Substitutions in a minibinder against a MerR-type helix-turn-helix protein

The target, an HTH merR-type domain-containing protein, has this sequence: MKIGELARRCGLTAHTLRYYERIGLLPYADRDAGQQRDYDASILVWIEFLHRLKTTGMPIRDMLRYAKLRGTGDATNGERRLLLETHRVAVAARIASLQDSLSVLDAKIAGYGEAEQGLSTHAPVIETESGRPLRARTARAR

The starting binder has 80 residues: SEEAAEEMYSNLMGFLNVIERFGMNREEQLEFFEETGEVFLEGVEELSESQREALREFLAALEAGASLEELRAIARRILQ

Predicted starting complex, target first:
């Protein structure tokens, strides 16, 4: 396919695709008899994979290194594997962090649900475990 | 030359388009420039003085944290 069709399918511009080639994110395309870039359909799979690396938080320097290693050929398979394994560890750590944050959100949401139920019923218990608001310190910050 | 100006413009717009597509913050933008900015040195000697001045302004604005809108406006001056 030509650069215009590829740009349309990827949601990119021809300027962006030429720049991807220039910085090494894409291999240089084969040229047809008219010296126009002619892309194999597999390039769509590659571009999608690059964008997945970005959305999972891979730094641009690692993406550029991965693309360079791929363009060198099969001799770099081990290095490419290690780079992706390192990225996987970072992604797993971010997932764990988000899960912790989600637990905090769940607790706060549950607390608001309890407060609403408390507002609709008479609370027989005196002040919460959080202290004695009446005897608690008044703000004497001045 | 016009060819050098058009090539430079294409490179600047491609750079900004990647920044926008990837949602790069300032630190990521500067890292991206460090990794790929050598492309901007190609053909500089073939630019007019006013075009080189626009390129210097672009790079200074990038370093200063200018918005993508501001950077695109500077890049368009390469073609003028």

The site centers on the target's helical stretch from His15 to Ile23, with Leu12 in a loop beside it and Lys54, Ile60, Arg61, Met63 and Leu64 nearby. The binder meets it mainly with its first two helices. All structures and binding outcomes here come from computation, and none from experiment. Each design is made from the running best, initially the starting binder, and compared with it.

The first design is Asn11Thr + Thr36Ile. In the binder's first helix, Asn11 hydrogen-bonds to target Arg22; in its second, Thr36 lies against target Ile23 and Leu64. Would one anticipate a drop in predicted binding? Yes, the variant is predicted to bind less well. The model cannot place this binder reliably, so there are no new contacts to say which substitution is responsible.

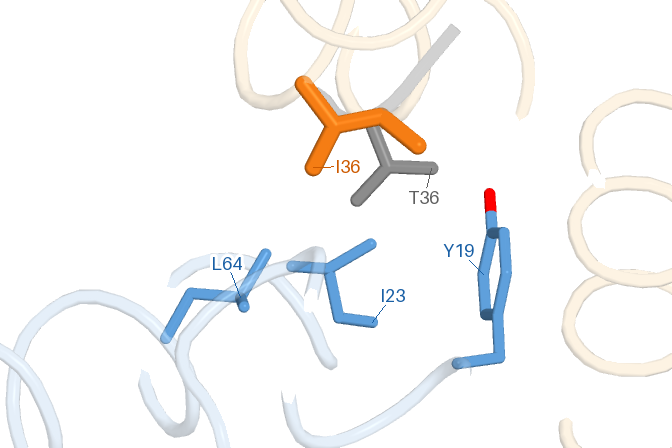
Thr36Ile near target Tyr19, Ile23 and Leu64, with the old side chain gray, the new one orange and target residues blue. These views use one predicted model apiece and draw its polar contacts as dashes; the text follows the consensus of the predictions, so the two can differ.

In Gly14Met + Val18Ile, both in the first helix, the glycine only grazes target His15 and Tyr19, and the valine rests on target Tyr20. Is this a predicted gain-of-binding variant? No, it is predicted to lose binding, and its placement is uncertain. Both substitutions add bulk, so crowding is plausible.

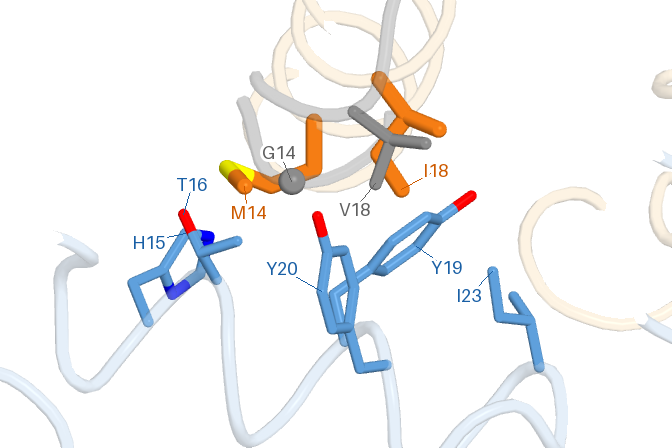
Gly14Met and Val18Ile with target His15, Thr16, Tyr19, Tyr20 and Ile23.

Glu7Gln + Phe15Met replaces a glutamate salt-bridged to target Arg22 and a ring lying against target Tyr19, both in the first helix. Would you keep it or drop it? Either way; predicted binding hardly shifts, and the running best stands. Gln7 only brushes Arg22, Met15 still meets Tyr19, and binder Glu35 loses target Leu64. Neither the bridge nor the ring seems essential.

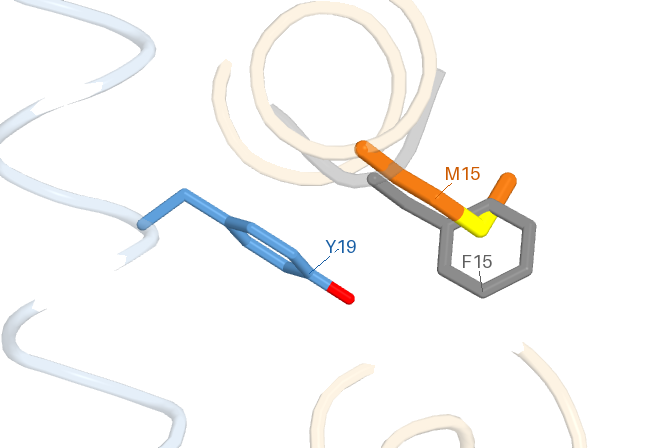
Phe15Met beside target Tyr19.

Met24Phe changes a residue in the loop between those helices, where methionine touches target Ile60. Is the variant expected to bind less well? No, about as well in the prediction, and it is not carried forward. The ring reaches target Lys54 as well as Ile60, and binder Glu31 gains a hydrogen bond to the backbone of target Arg61. Extra contact need not bring a gain.

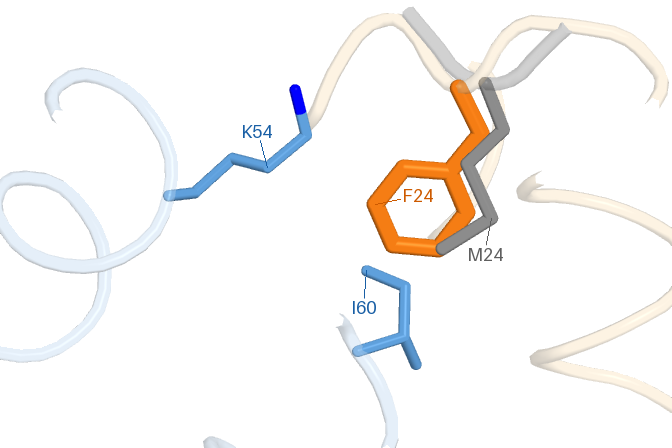
Met24Phe beside target Lys54 and Ile60.

Arg21Leu replaces a first-helix arginine that rests on target Leu12 and hydrogen-bonds to target His51 and the backbone of target Cys10 and Gly11. Is this predicted to make a better binder? Yes, a far better one by prediction, and it becomes the running best. Leu21 keeps only the Leu12 contact. The likely reason is that leucine covers this nonpolar spot and favors a helix, while the arginine's hydrogen bonds may not repay the cost of immobilizing a long side chain and stripping water from its charge.

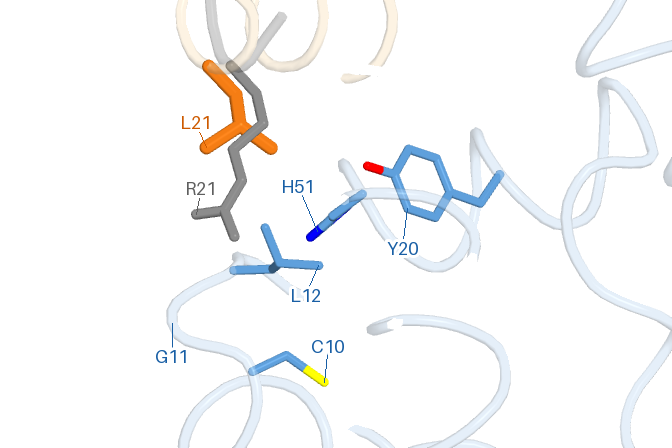
Arg21Leu with target Cys10, Gly11, Leu12, Tyr20 and His51.

Phe22Gln + Phe32Ala changes two binder rings. Phe22, in the first helix, touches target Lys54; Phe32, in the second, sits against target Tyr19, Ile23 and Ile60. Would one anticipate a drop in predicted binding? Yes, a large drop is predicted, with no dependable binding position. Losing so much nonpolar surface probably hollows out the interface, though the two effects cannot be separated.

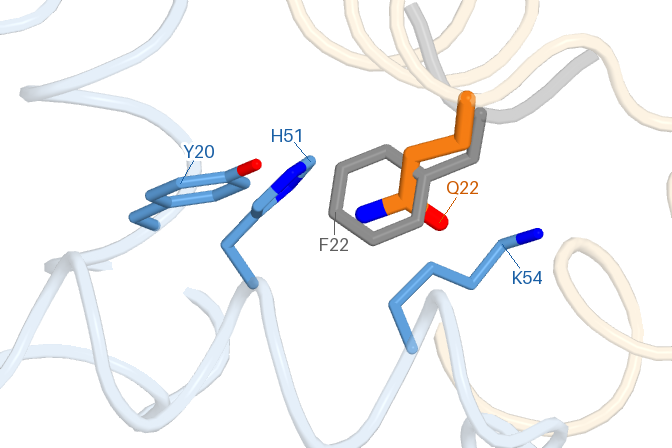
Phe22Gln near target Tyr20, His51 and Lys54.

Gly14Met now comes alone, at a glycine in faint contact with target His15, Thr16 and Tyr19. Should it be considered a predicted gain-of-binding variant? No, the computed loss is large, and the model finds no convincing arrangement. Glycine probably lets the two helices approach so closely that methionine has no room. This could also account for the earlier result with Val18Ile.

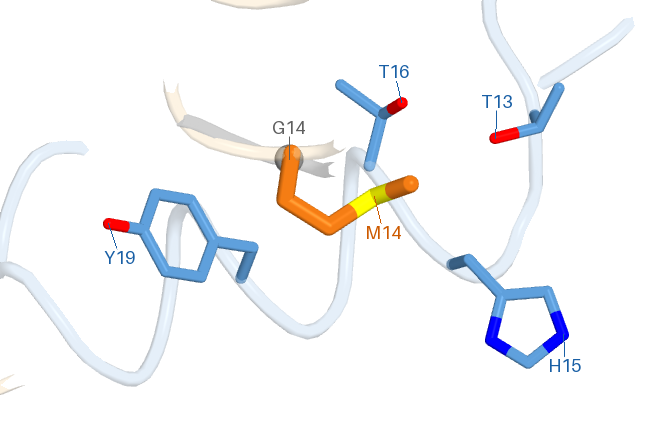
Gly14Met with target Thr13, His15, Thr16 and Tyr19.

Phe15Tyr + Phe32Tyr adds a hydroxyl to each of two binder rings that touch target Tyr19, the second of which also meets target Ile23 and Ile60. Would you keep it or drop it? Drop it; predicted binding suffers. Both rings stay on Tyr19, and Tyr32 hydrogen-bonds to it but loses Ile23. Binder Val18 gains Tyr19, while binder Ser10 loses its hydrogen bond to target His15. Polar groups may be awkward to bury in this cluster.

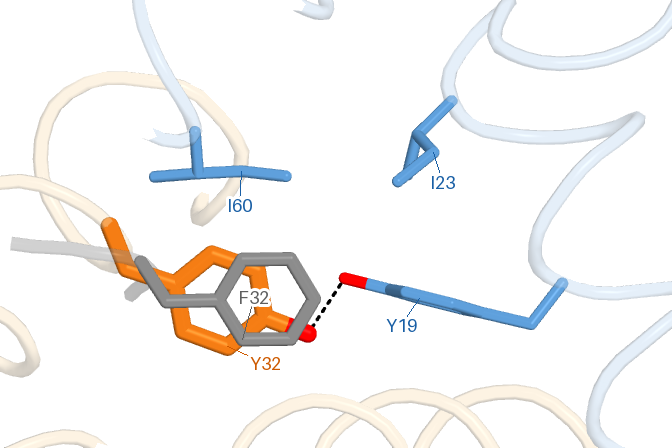
Phe32Tyr with target Tyr19, Ile23 and Ile60.

In Tyr9Gln + Glu35Asp, the first-helix tyrosine just skims target His15, and the second-helix glutamate leans on target Arg61. Is the variant expected to bind less well? No, it is modelled as binding about equally, so the running best is unchanged. Gln9 makes no lasting contact, Asp35 forms a salt bridge with Arg61, and binder Asn11 loses its hydrogen bond to target Arg22. These changes may be minor or may cancel.

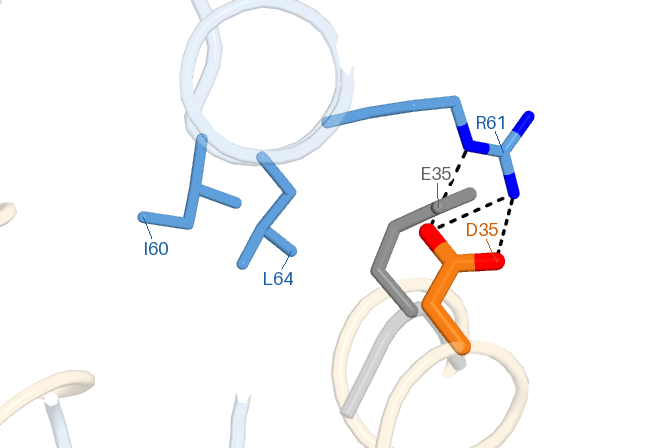
Glu35Asp near target Ile60, Arg61 and Leu64.

Asn17Glu replaces a first-helix amide that hydrogen-bonds to target Thr13 and Thr16. Is this predicted to make a better binder? No, it is predicted to be much the same, and Asn17 stays. Glutamate keeps both bonds, lies against Thr13 and also reaches the backbone of Thr16. Either side chain can accept hydrogen bonds, which may be what matters here.

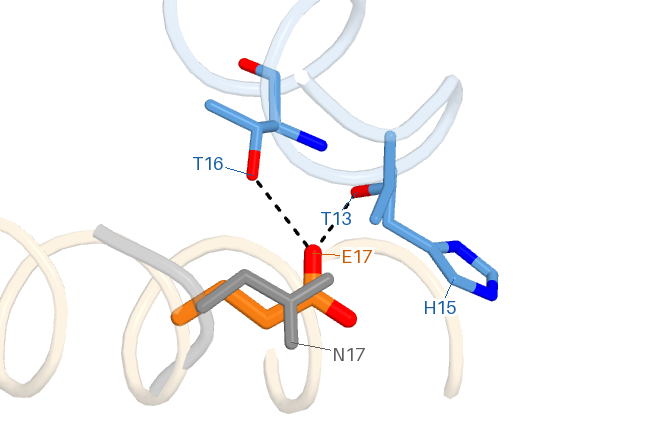
Asn17Glu with target Thr13, His15 and Thr16.

Ser10Glu + Asn11Asp puts acids at neighboring binder positions, where the serine hydrogen-bonds to target His15 and the asparagine to target Arg22. Would one anticipate a drop in predicted binding? Yes, that is the prediction. Glu10 keeps His15 and bridges to target Arg18, while Asp11 bridges to Arg22 and binder Glu7 loses its own bridge there. The acids may compete for that arginine and repel one another.

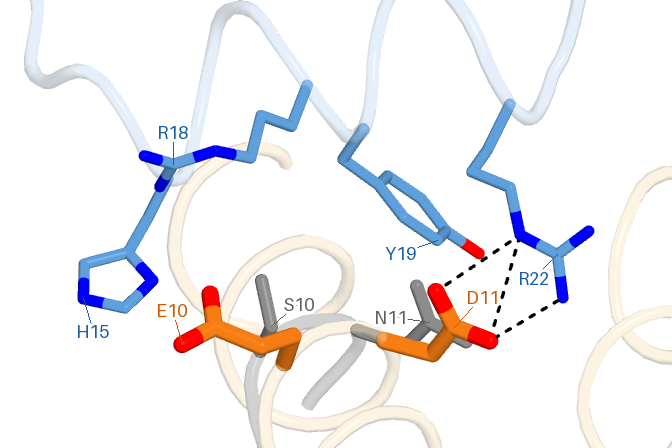
Ser10Glu and Asn11Asp with target His15, Arg18, Tyr19 and Arg22.

In Asn11Ile + Arg77Lys, the asparagine both hydrogen-bonds to and lies against target Arg22, while the binder's fourth-helix arginine has no regular contact with the target. Is this a predicted gain-of-binding variant? Yes, it is predicted to gain binding, and both substitutions enter the running best. Ile11 rests on Arg22 without a hydrogen bond, and Lys77 stays out of contact. An arginine's carbon chain can suit a nonpolar partner, which offers one explanation, but neither substitution is tested alone.

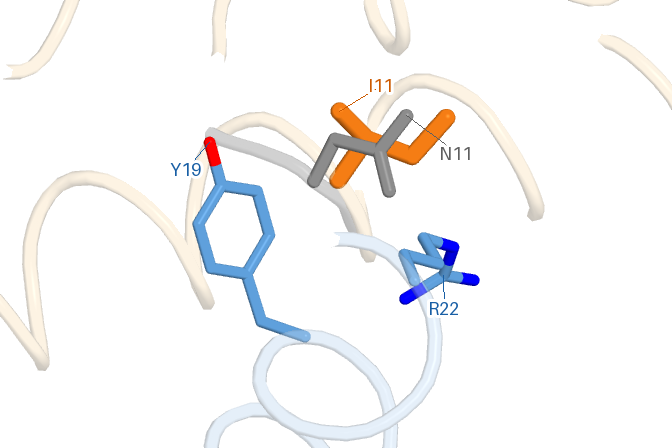
Asn11Ile beside target Tyr19 and Arg22.

Asn17Ser + Phe22Gln changes the binder's hydrogen-bond partner for target Thr13 and Thr16, along with a ring that now touches target Lys54, Ile60 and Met63. Would you keep it or drop it? Drop it; computed binding falls. Ser17 only grazes the threonines and Gln22 keeps only Lys54. Binder Met24 loses Ile60, although binder Thr36 and Phe40 pick up target Tyr19. The lost hydrogen bonds, the thinner nonpolar cover or both could be responsible.

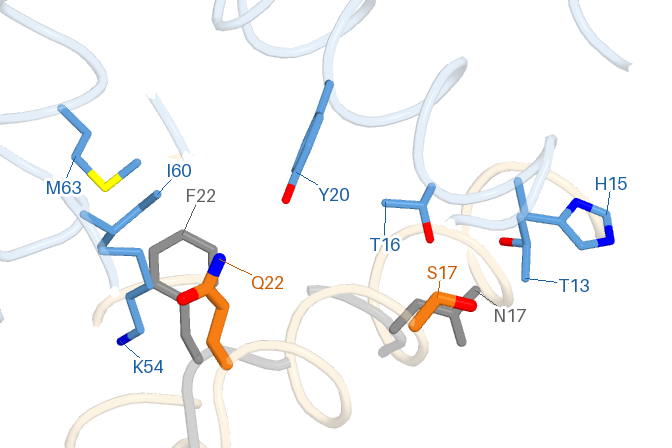
Asn17Ser and Phe22Gln with target Thr13, His15, Thr16, Tyr20, Lys54, Ile60 and Met63.

Glu7Met + Glu35Tyr replaces two binder acids, one salt-bridged to target Arg22 and one resting on target Arg61. Is the variant expected to bind less well? Yes, less well in the prediction. Met7 scarcely reaches Arg22, Tyr35 lies on Arg61 and target Leu64, and binder Val18 gains target Tyr19. Since the earlier design with Gln7 tolerates losing the bridge, that alone is an unlikely cause. Removing two negative charges opposite an arginine-rich surface may matter more.

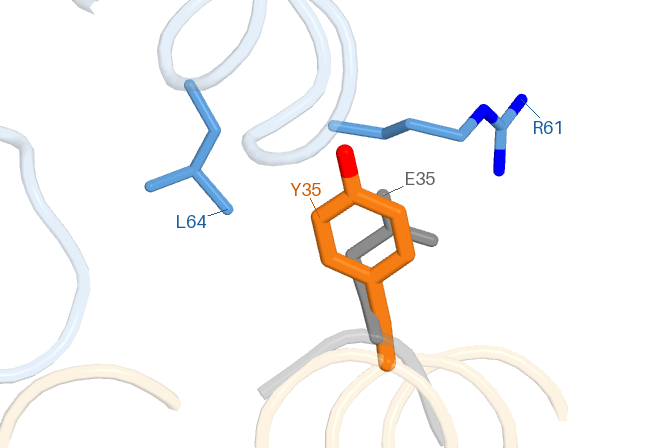
Glu35Tyr beside target Arg61 and Leu64.

In Phe22Leu + Val39Thr, the ring sits against target Lys54, Ile60 and Met63, and the second-helix valine against target Tyr19 and Arg22. Is this predicted to make a better binder? No, a far worse one by prediction, with no trustworthy placement. Leucine may underfill the ring's space, or threonine may bring a hydroxyl into a nonpolar contact; the pair leaves this open.

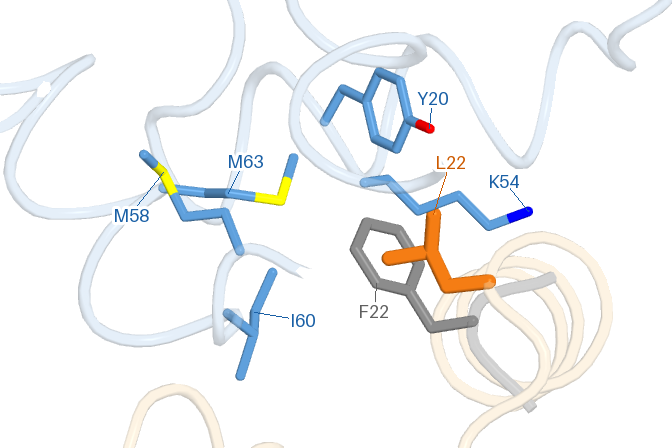
Phe22Leu near target Tyr20, Lys54, Met58, Ile60 and Met63.

Gly14Ile puts a branched side chain at the binder glycine that skims target His15, Thr16 and Tyr19. Would one anticipate a drop in predicted binding? Yes, the computed drop is large, and the model cannot settle on a complex. With methionine and isoleucine each costly alone, the light contact of Gly14 probably reflects a tight fit with little space to fill.

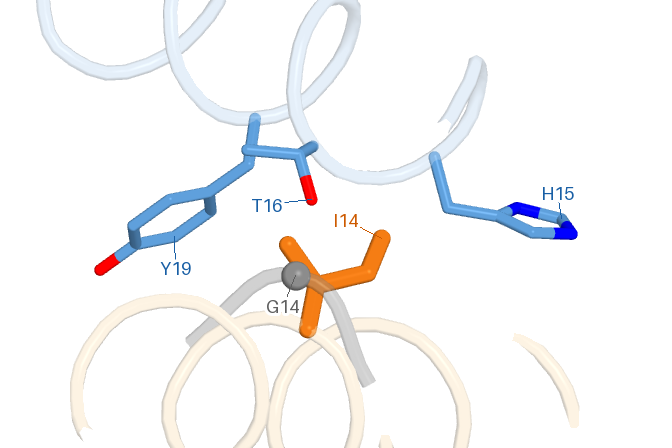
Gly14Ile with target His15, Thr16 and Tyr19.

Glu7Arg + Phe15Ile reverses the binder charge paired with target Arg22 and replaces the ring on target Tyr19. Should it be considered a predicted gain-of-binding variant? No, it is predicted to lose heavily, and how it would sit is unclear. Arg7 could repel Arg22, and isoleucine, branched near the backbone, may fit less well than phenylalanine or the flexible methionine tolerated earlier.

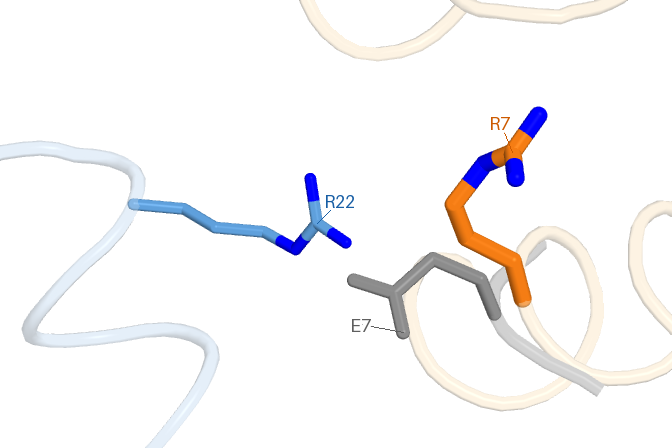
Glu7Arg beside target Arg22.

In Ser10Asp + Thr36His, the binder's serine hydrogen-bonds to target His15 and Arg18, while its threonine hydrogen-bonds to target Tyr19 and touches target Ile23. Would you keep it or drop it? Keep it; predicted binding improves, making this the running best. Asp10 retains His15 and forms salt bridges with both Arg18 and target Arg22. His36 gives up the Tyr19 bond and lies against Ile23 and target Leu64. Binder Val18 gains Tyr19, binder Val39 loses it, and binder Glu35 loses target Arg61. Unlike the earlier Glu10, this shorter acid reaches both arginines and has no acid beside it at position 11. That may help, but so may the packing of His36.

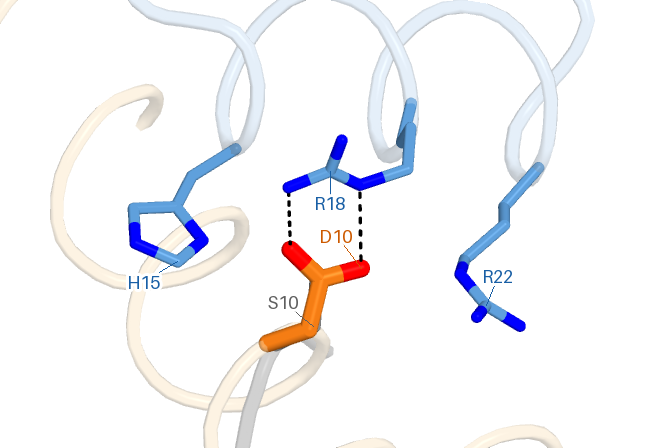
Ser10Asp with target His15, Arg18 and Arg22.

The best design overall carries Ser10Asp + Asn11Ile + Arg21Leu + Thr36His + Arg77Lys. It is predicted to bind far better than the starting binder, through an interface modelled with confidence.

Its sequence is: SEEAAEEMYDILMGFLNVIELFGMNREEQLEFFEEHGEVFLEGVEELSESQREALREFLAALEAGASLEELRAIARKILQ

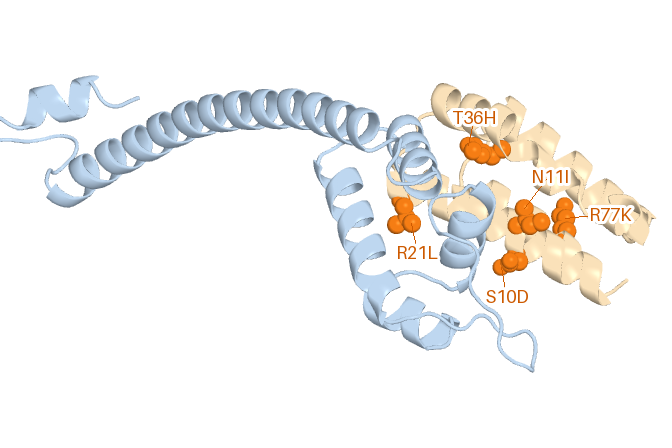
The whole final complex, with the target pale blue, the binder pale orange and side chains that differ from the start as orange spheres.

The predictions favor a close-fitting nonpolar center with polar contacts around it. The clearest single-substitution results are leucine over arginine at binder position 21, against target Leu12, and glycine over bulky residues at binder position 14. The favored design keeps Phe22 against target Lys54, Ile60 and Met63, Phe32 against target Tyr19, Ile23 and Ile60, and Phe15 and Val18 against target Tyr19, with methionine apparently acceptable at 15. Binder position 17 takes asparagine or glutamate to hydrogen-bond with target Thr13 and Thr16.

On evidence from paired substitutions only, the predictions also favor binder Asp10 between target Arg18 and Arg22, Ile11 along Arg22, and His36 on target Ile23 and Leu64. Paired results likewise caution against shrinking the rings at binder positions 22 and 32, adding hydroxyls at 15 and 32 together, crowding acids at 7, 10 and 11, removing both acids at 7 and 35, or combining Arg7 with Ile15. Added hydrogen bonds and salt bridges do not by themselves ensure better predicted binding to this target.